The binder covers a largely β-strand face of a DUF3127 domain-containing protein from an unclassified Chryseobacterium, along with the adjoining loops. On this surface, aromatic and aliphatic side chains lie among lysines and acidic residues.

Target sequence: MKIRAKLFLYKEGRNKPFESGYRPLFDFGSTSLVSGRITLPLEKKLVYPGEEIKVEIDFISKGYFGKKLKVKEKILFSESKVPLGEIEIIEIL

Starting nanobody (VHH) sequence: QVQLVESGGGLVQAGGSLRLSCAASGFTVSDSPMRWYRQAPGKEREWVAAISSTGGSTYYADSVKGRFTISRDNAKNTVYLQMNSLKPEDTAVYYCNVYLRSDGEEGPDYWGQGTQVTVSA

Here is the predicted structure of the unmutated complex.
Amino acid sequence: MKIRAKLFLYKEGRNKPFESGYRPLFDFGSTSLVSGRITLPLEKKLVYPGEEIKVEIDFISKGYFGKKLKVKEKILFSESKVPLGEIEIIEIL
Amino acid sequence: QVQLVESGGGLVQAGGSLRLSCAASGFTVSDSPMRWYRQAPGKEREWVAAISSTGGSTYYADSVKGRFTISRDNAKNTVYLQMNSLKPEDTAVYYCNVYLRSDGEEGPDYWGQGTQVTVSA
């Protein structure tokens, strides 16, 4: 399942940038976090802390997203339960 | 107009407790993740706790886990930080924070003015 989202990487959350293929965990409010693979726009190579960018996210696991999978919903993403940023859902593809 | 107003700070002895409040206006606290940060004199600002926009999942820095609790009262549009078993190392200005963006606004996030917490030995 794919979405387009506006992603914000917290300035204090991660100490280095990430590139296309980054796979953090997303909090849709269920008992477990959902893995998603982030694809950057072709012209963007790295996302630095404090940056905002539009991305595609592919949720390759069969997670239950519930009612939080909707346009304008804001979702935390993390590594090892440390929140690193958030997304706002723009479009469900 | 988006505003965050922290309150509840003060002077407390080690081992004591405080509850900080972050009263929000201009947006609904349940619609966005909310975060607490702190900054001690001469140090960089550090993340303390976060609460998700839905479901109320909570996240804590290792230094405060088990002692601090973040919560939200949607009816009062307020986020809280309950701080127990306070230590001198918890002395800092505490800020709440939200990431919001609307057309025509600069910067990706909003900060309150902060509230001072001082823990004496």

Every structure and binding outcome here comes from computation, not experiment. Each round alters the best design so far, called the parent sequence. Numbering is sequential along each chain, and residues belong to the nanobody unless assigned to the target.

## Round 1

In the Tyr59Ser/Tyr99Arg variant, predicted recognition of the target is far poorer. Tyr59 in CDR2 hydrogen-bonds to target Asp27 and rests against target Leu76, Lys81 and Pro83, while Tyr99 in CDR3 contacts target Phe8, Glu52, Lys74 and Glu86. Serine probably cannot span the Tyr59 site, but the variant has no reliable placement from which to read new contacts.

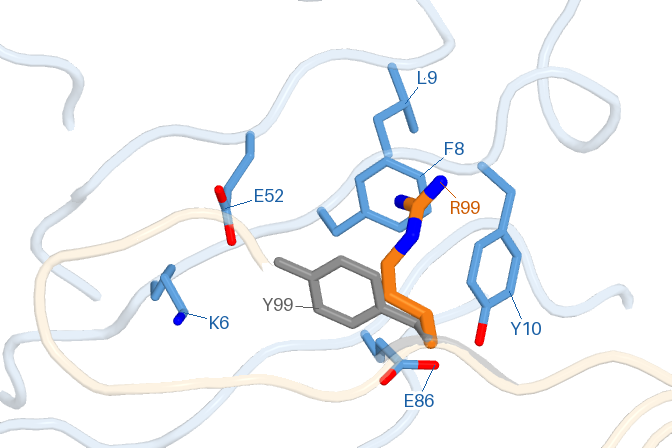
Tyr99Arg is overlaid on the parent pose near target Phe8, Glu52 and Glu86, with the old side chain gray, the new one orange and target residues blue. Here and below, any dashes link polar atoms that lie close in one sampled model; the text follows the consensus of the predictions, so the two can differ.

## Round 2

In silico, the Arg35Tyr/Thr54Ser variant's affinity declines sharply. In the parent, Arg35 in CDR1 lies against target Tyr10, and Thr54 in CDR2 meets target Lys68 through packing and a backbone hydrogen bond. The swaps remove a positive charge and a methyl group, and either loss could contribute.

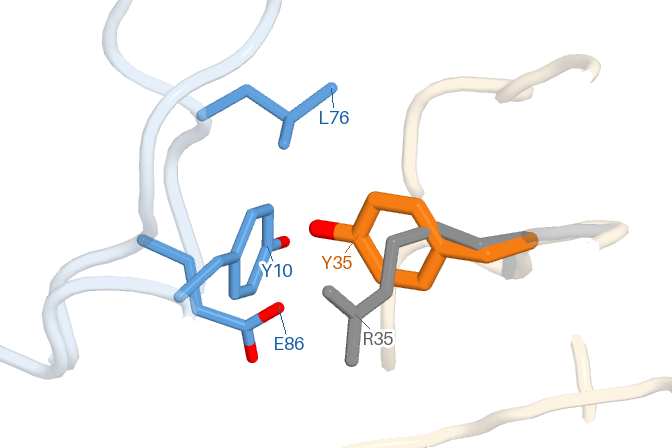
Arg35Tyr is overlaid on the parent pose near target Tyr10, Leu76 and Glu86.

## Round 3

In this model, Arg35Pro appears to leave the nanobody much worse at binding. Proline lacks the reach that brings arginine to target Tyr10. It also removes a backbone hydrogen-bond donor, so local distortion may add to the loss.

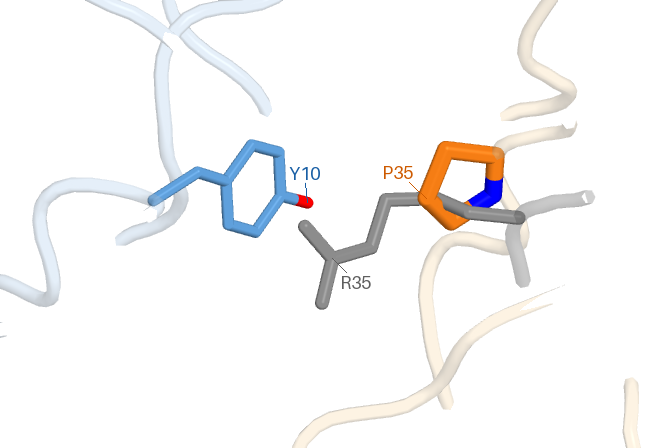
Arg35Pro is shown with target Tyr10.

## Round 4

With Asp31Tyr and Asp109Glu, predicted recognition is far weaker. Asp31 in CDR1 only grazes target Lys74, as Asp109 in CDR3 does target Phe8. These marginal contacts do not explain the result.

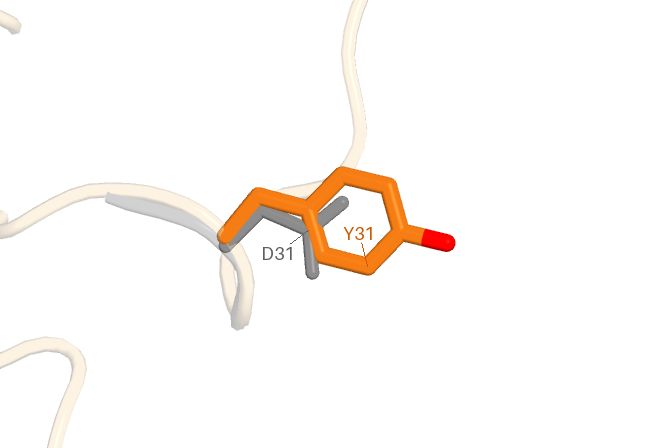
Asp31Tyr is overlaid on the parent pose, with no target residue close enough to draw.

## Round 5

The Pro33Thr/Arg35Lys variant's computed affinity falls far below that of the parent sequence. Pro33 in CDR1 sits against target Leu76 and Glu86, and threonine replaces its rigid ring with a polar, branched side chain. Lysine keeps the charge of Arg35 but lacks its flat guanidinium group, which may suit target Tyr10.

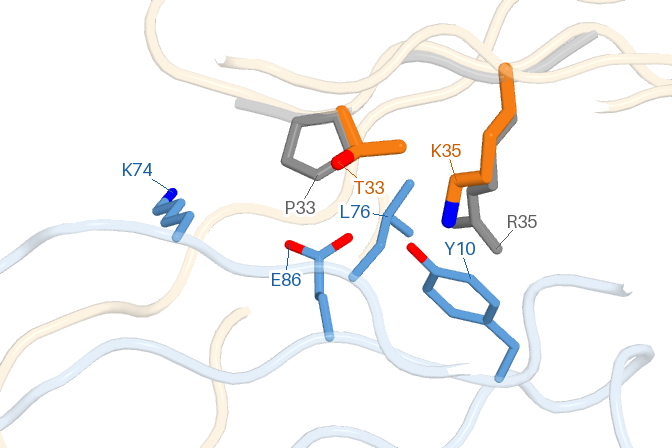
Pro33Thr and Arg35Lys are overlaid on the parent pose near target Tyr10, Leu76 and Glu86.

## Round 6

In this model, Pro33Val with Arg35Trp appears to weaken binding greatly. Both new side chains could in principle offer nonpolar surface to target Leu76 and Tyr10, yet no dependable complex emerges. Shape may matter more than hydrophobicity here.

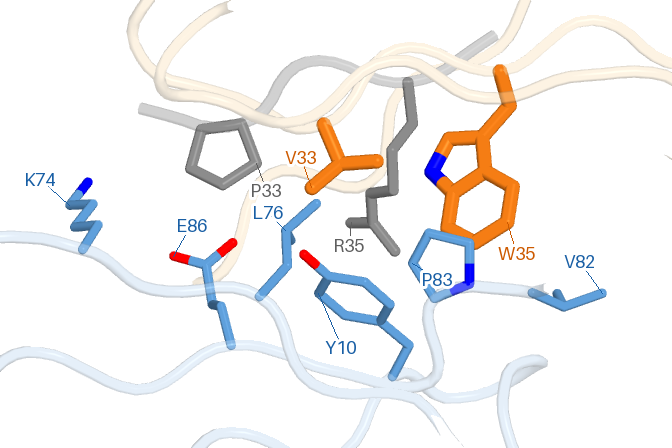
Pro33Val and Arg35Trp are shown with target Tyr10, Leu76, Pro83 and Glu86.

## Round 7

In the Pro33Ile/Ser53Ala/Arg101Phe variant, modelled recognition is much poorer. The swaps remove the proline ring beside target Leu76, the CDR2 hydroxyl that bonds to the backbone of target Lys74, and a CDR3 salt bridge to target Glu52. This round cannot separate their effects.

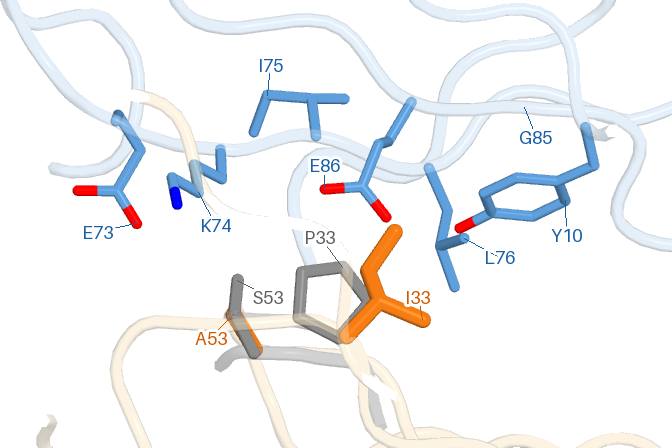
Pro33Ile and Ser53Ala are overlaid on the parent pose near target Lys74, Leu76 and Glu86.

## Round 8

In silico, Tyr99Arg alone lowers affinity steeply. The tyrosine packs against target Phe8 and Glu86 and hydrogen-bonds to target Glu52. Arginine might seem suited to these acidic neighbors, but in this background it yields no credible bound arrangement. The starting design remains the parent sequence.

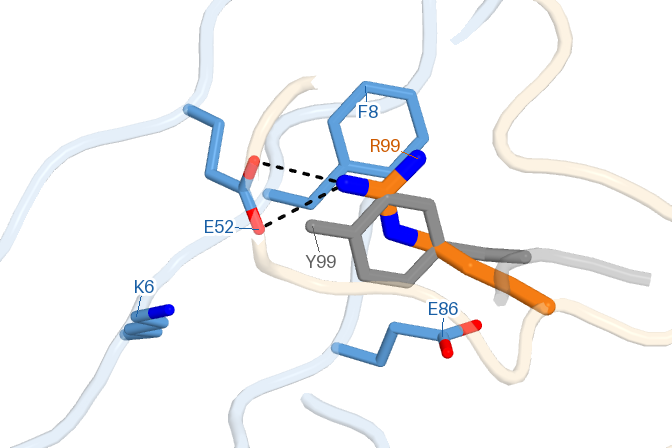
Tyr99Arg is shown with target Lys6, Phe8, Glu52 and Glu86.

## Round 9

In this model, Ser57Asn with Tyr99Arg appears to leave the nanobody better at binding. Asn57 in CDR2 keeps serine's hydrogen bond to target Asp27, packs against that residue and also bonds to the backbone of target Ser30. Arg99 preserves the packing against target Phe8 and Glu86 and forms a salt bridge with target Glu52. Elsewhere, Arg35 gains a salt bridge to target Glu12.

Only Asn57 distinguishes this variant from that of round 8, which suggests that its longer amide side chain secures a pose in which Arg99 can work. Both swaps are carried forward.

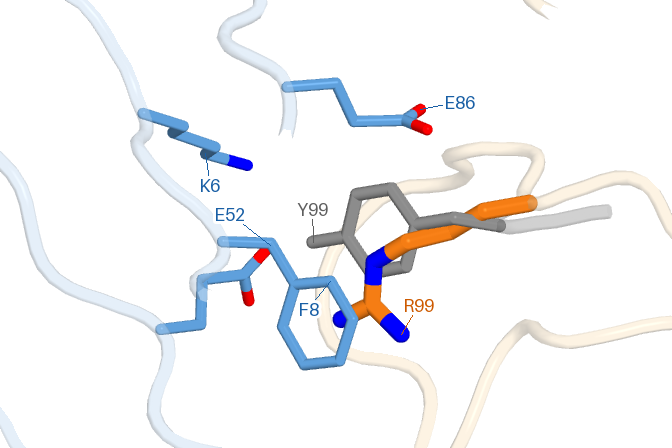
Tyr99Arg is shown among target Lys6, Phe8, Glu52 and Glu86.

## Round 10

In the Pro33Val/Asn57Ser/Arg99Phe variant, predicted recognition is far poorer. Serine probably gives up the bond to target Ser30, and phenylalanine cannot form a salt bridge with target Glu52. Replacing Pro33 is a further possible cause.

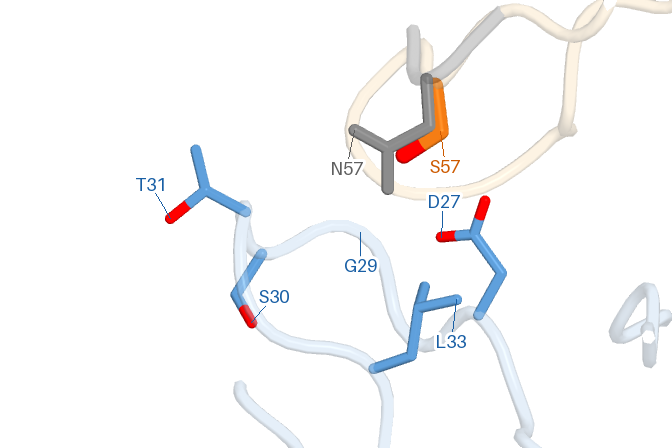
Asn57Ser is overlaid on the parent pose near target Asp27, Gly29 and Ser30.

## Round 11

With Pro33Val alone, computed affinity drops far below that of the parent sequence. The proline nestles against target Lys74, Leu76 and Glu86, whereas the valine variant has no trustworthy placement. Because valine is also small and nonpolar, the ring's shape or its restraint of the backbone is probably what matters.

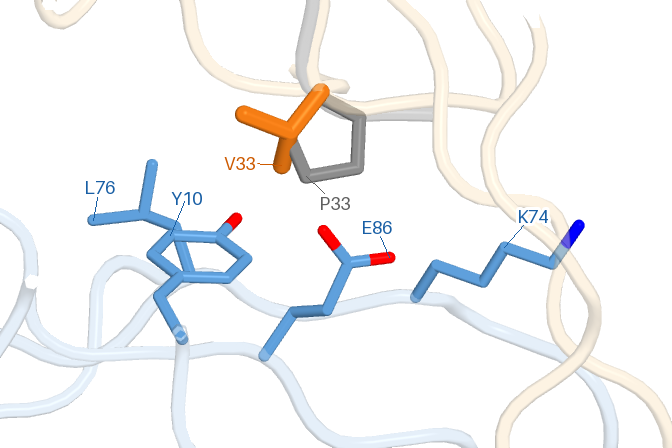
Pro33Val is overlaid on the parent pose near target Lys74, Leu76 and Glu86.

## Round 12

In this model, Arg99Glu with Leu100Glu appears to impair binding severely. Reversing the charge at position 99 removes the salt bridge to target Glu52 and would plausibly repel both it and target Glu86. Leu100 only brushes target Lys74, although its replacement may also contribute.

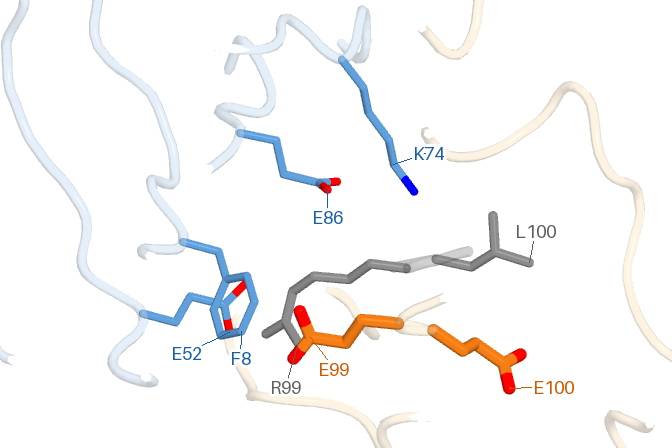
Arg99Glu and Leu100Glu are shown with target Phe8, Glu52, Lys74 and Glu86.

## Round 13

In the Arg101Phe variant, predicted recognition is better. Arg101 pairs with target Glu52 and touches target Glu88, but it also holds a positive charge near target Lys6. Phe101 instead packs broadly across target Lys6, Phe8, Glu52, Glu86, Ile87 and Glu88. Wider packing and relief of repulsion apparently outweigh the lost salt bridge.

Arg99 loses its packing against target Glu86, which now forms a salt bridge with Arg35. The backbones of Ser102 and Gly107 gain hydrogen bonds to target Lys6 and Glu52, respectively. The swap is kept, and its poor showing in round 7 probably reflects the accompanying swaps or the earlier background.

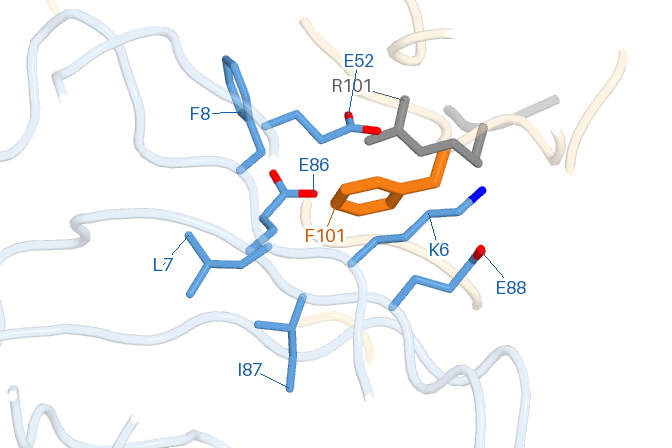
Arg101Phe is shown with target Lys6, Phe8, Glu52, Glu86, Ile87 and Glu88.

## Round 14

In silico, the Ser32Gly/Tyr59Glu variant's affinity declines sharply. Glutamate removes the ring lying on target Leu76, Lys81 and Pro83 and would bring negative charge toward target Asp27. Ser32 scarcely contacts target Lys74, but glycine could loosen CDR1.

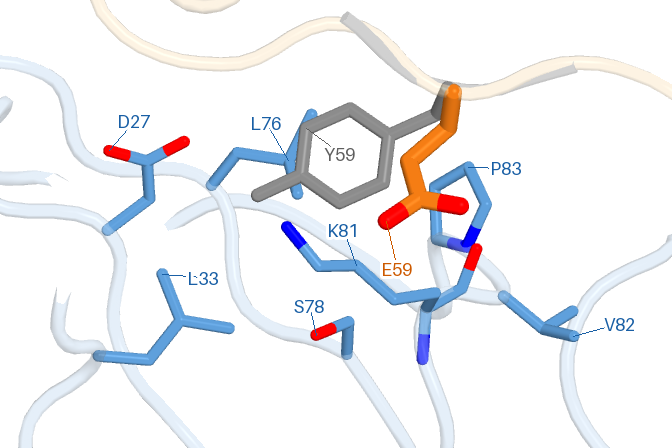
Tyr59Glu is overlaid on the parent pose near target Asp27, Leu76, Lys81 and Pro83.

## Round 15

In this model, Thr54Gly, Ser102Tyr and Gly104Asp together appear to improve binding. Gly54 gives up most of threonine's contact with target Lys68, and Tyr102 keeps the backbone hydrogen bond to target Lys6. Asp104 has no persistent contact, where glycine skimmed that same lysine. Elsewhere, Ser52 gains a hydrogen bond to target Asp27, perhaps because CDR2 settles differently. The swapped residues' own contacts do not explain the gain, and all three enter the parent sequence.

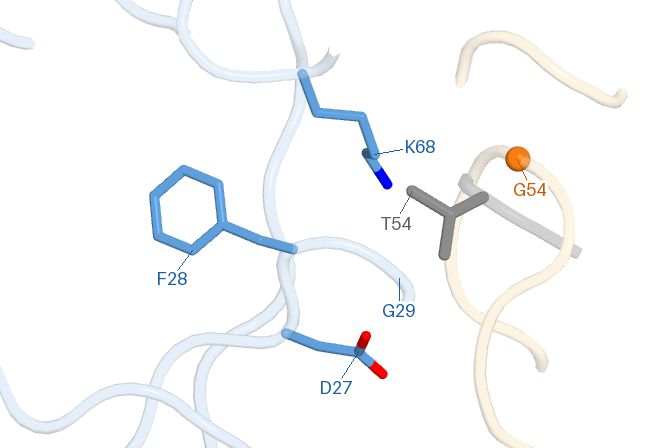
Thr54Gly is shown with target Asp27, Phe28, Gly29 and Lys68.

## Round 16

In the Pro33Asp/Ser53Glu/Tyr102Trp variant, predicted recognition is far poorer. Aspartate would put a charge against target Leu76 and Glu86. Glutamate may be too long to replace Ser53, which hydrogen-bonds to target Lys68 and the backbone of target Lys74. Position 102 bonds through its backbone and might be more tolerant, but that swap is not tested alone.

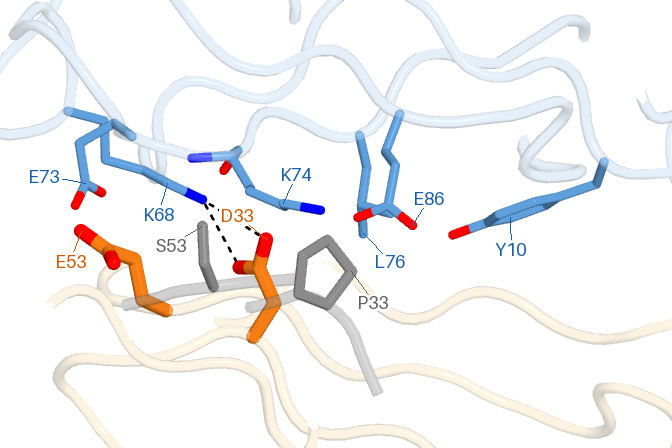
Pro33Asp and Ser53Glu are shown with target Lys68, Lys74, Leu76 and Glu86.

## Round 17

The Gly55Ser/Pro108Lys variant's computed affinity improves over the parent sequence. Ser55 in CDR2 adds a hydrogen bond to the backbone of target Gly29, where glycine has no lasting contact. Neither proline nor lysine at position 108 steadily engages the target, but neighboring Asp109 now packs against target Phe8, possibly through a shift in CDR3. Either swap could be responsible, and both are kept.

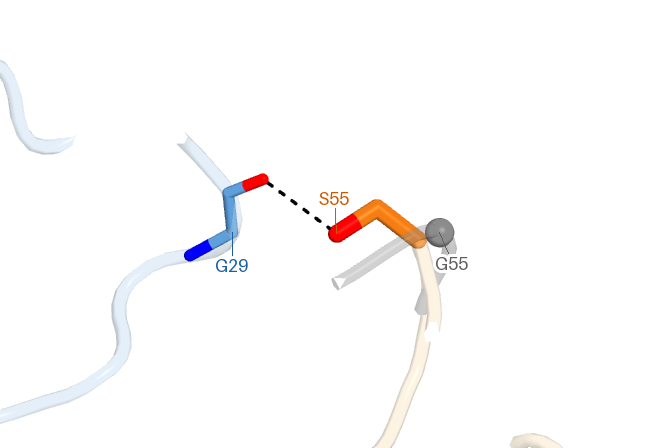
Gly55Ser is shown with target Gly29.

## What the predictions favor

The round 17 design is the best overall and is predicted to bind far better than the start. It carries Thr54Gly, Gly55Ser, Ser57Asn, Tyr99Arg, Arg101Phe, Ser102Tyr, Gly104Asp and Pro108Lys.

Final sequence: QVQLVESGGGLVQAGGSLRLSCAASGFTVSDSPMRWYRQAPGKEREWVAAISSGSGNTYYADSVKGRFTISRDNAKNTVYLQMNSLKPEDTAVYYCNVRLFYDDEEGKDYWGQGTQVTVSA

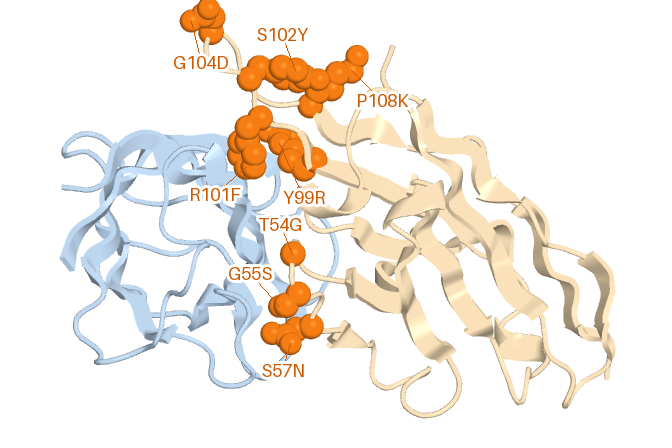
The final complex shows the target in pale blue and the nanobody in pale orange, with side chains that differ from the start as orange spheres.

In CDR3, the predictions favor an aromatic ring at 101, spread over the target strands around Lys6, Phe8 and Ile87. They also favor arginine at 99 beside target Glu52, provided Asn57 accompanies it. In CDR2, they favor compact polar side chains at 52, 53, 55 and 57, hydrogen-bonding to target Asp27, Lys68 and exposed backbone, with Tyr59 covering target Leu76 and Pro83. Framework Tyr37 and Arg45 meet target Glu12, and Trp47 lies on target Val82 and Pro83, although no round varies them.

The predictions also favor keeping Pro33 and Arg35 in CDR1, since every variant replacing either fares far worse. They argue against a positive charge at 101 near target Lys6 and, on the evidence of combined swaps only, against acidic side chains at 33, 59 and 99, which face the target's own carboxylates.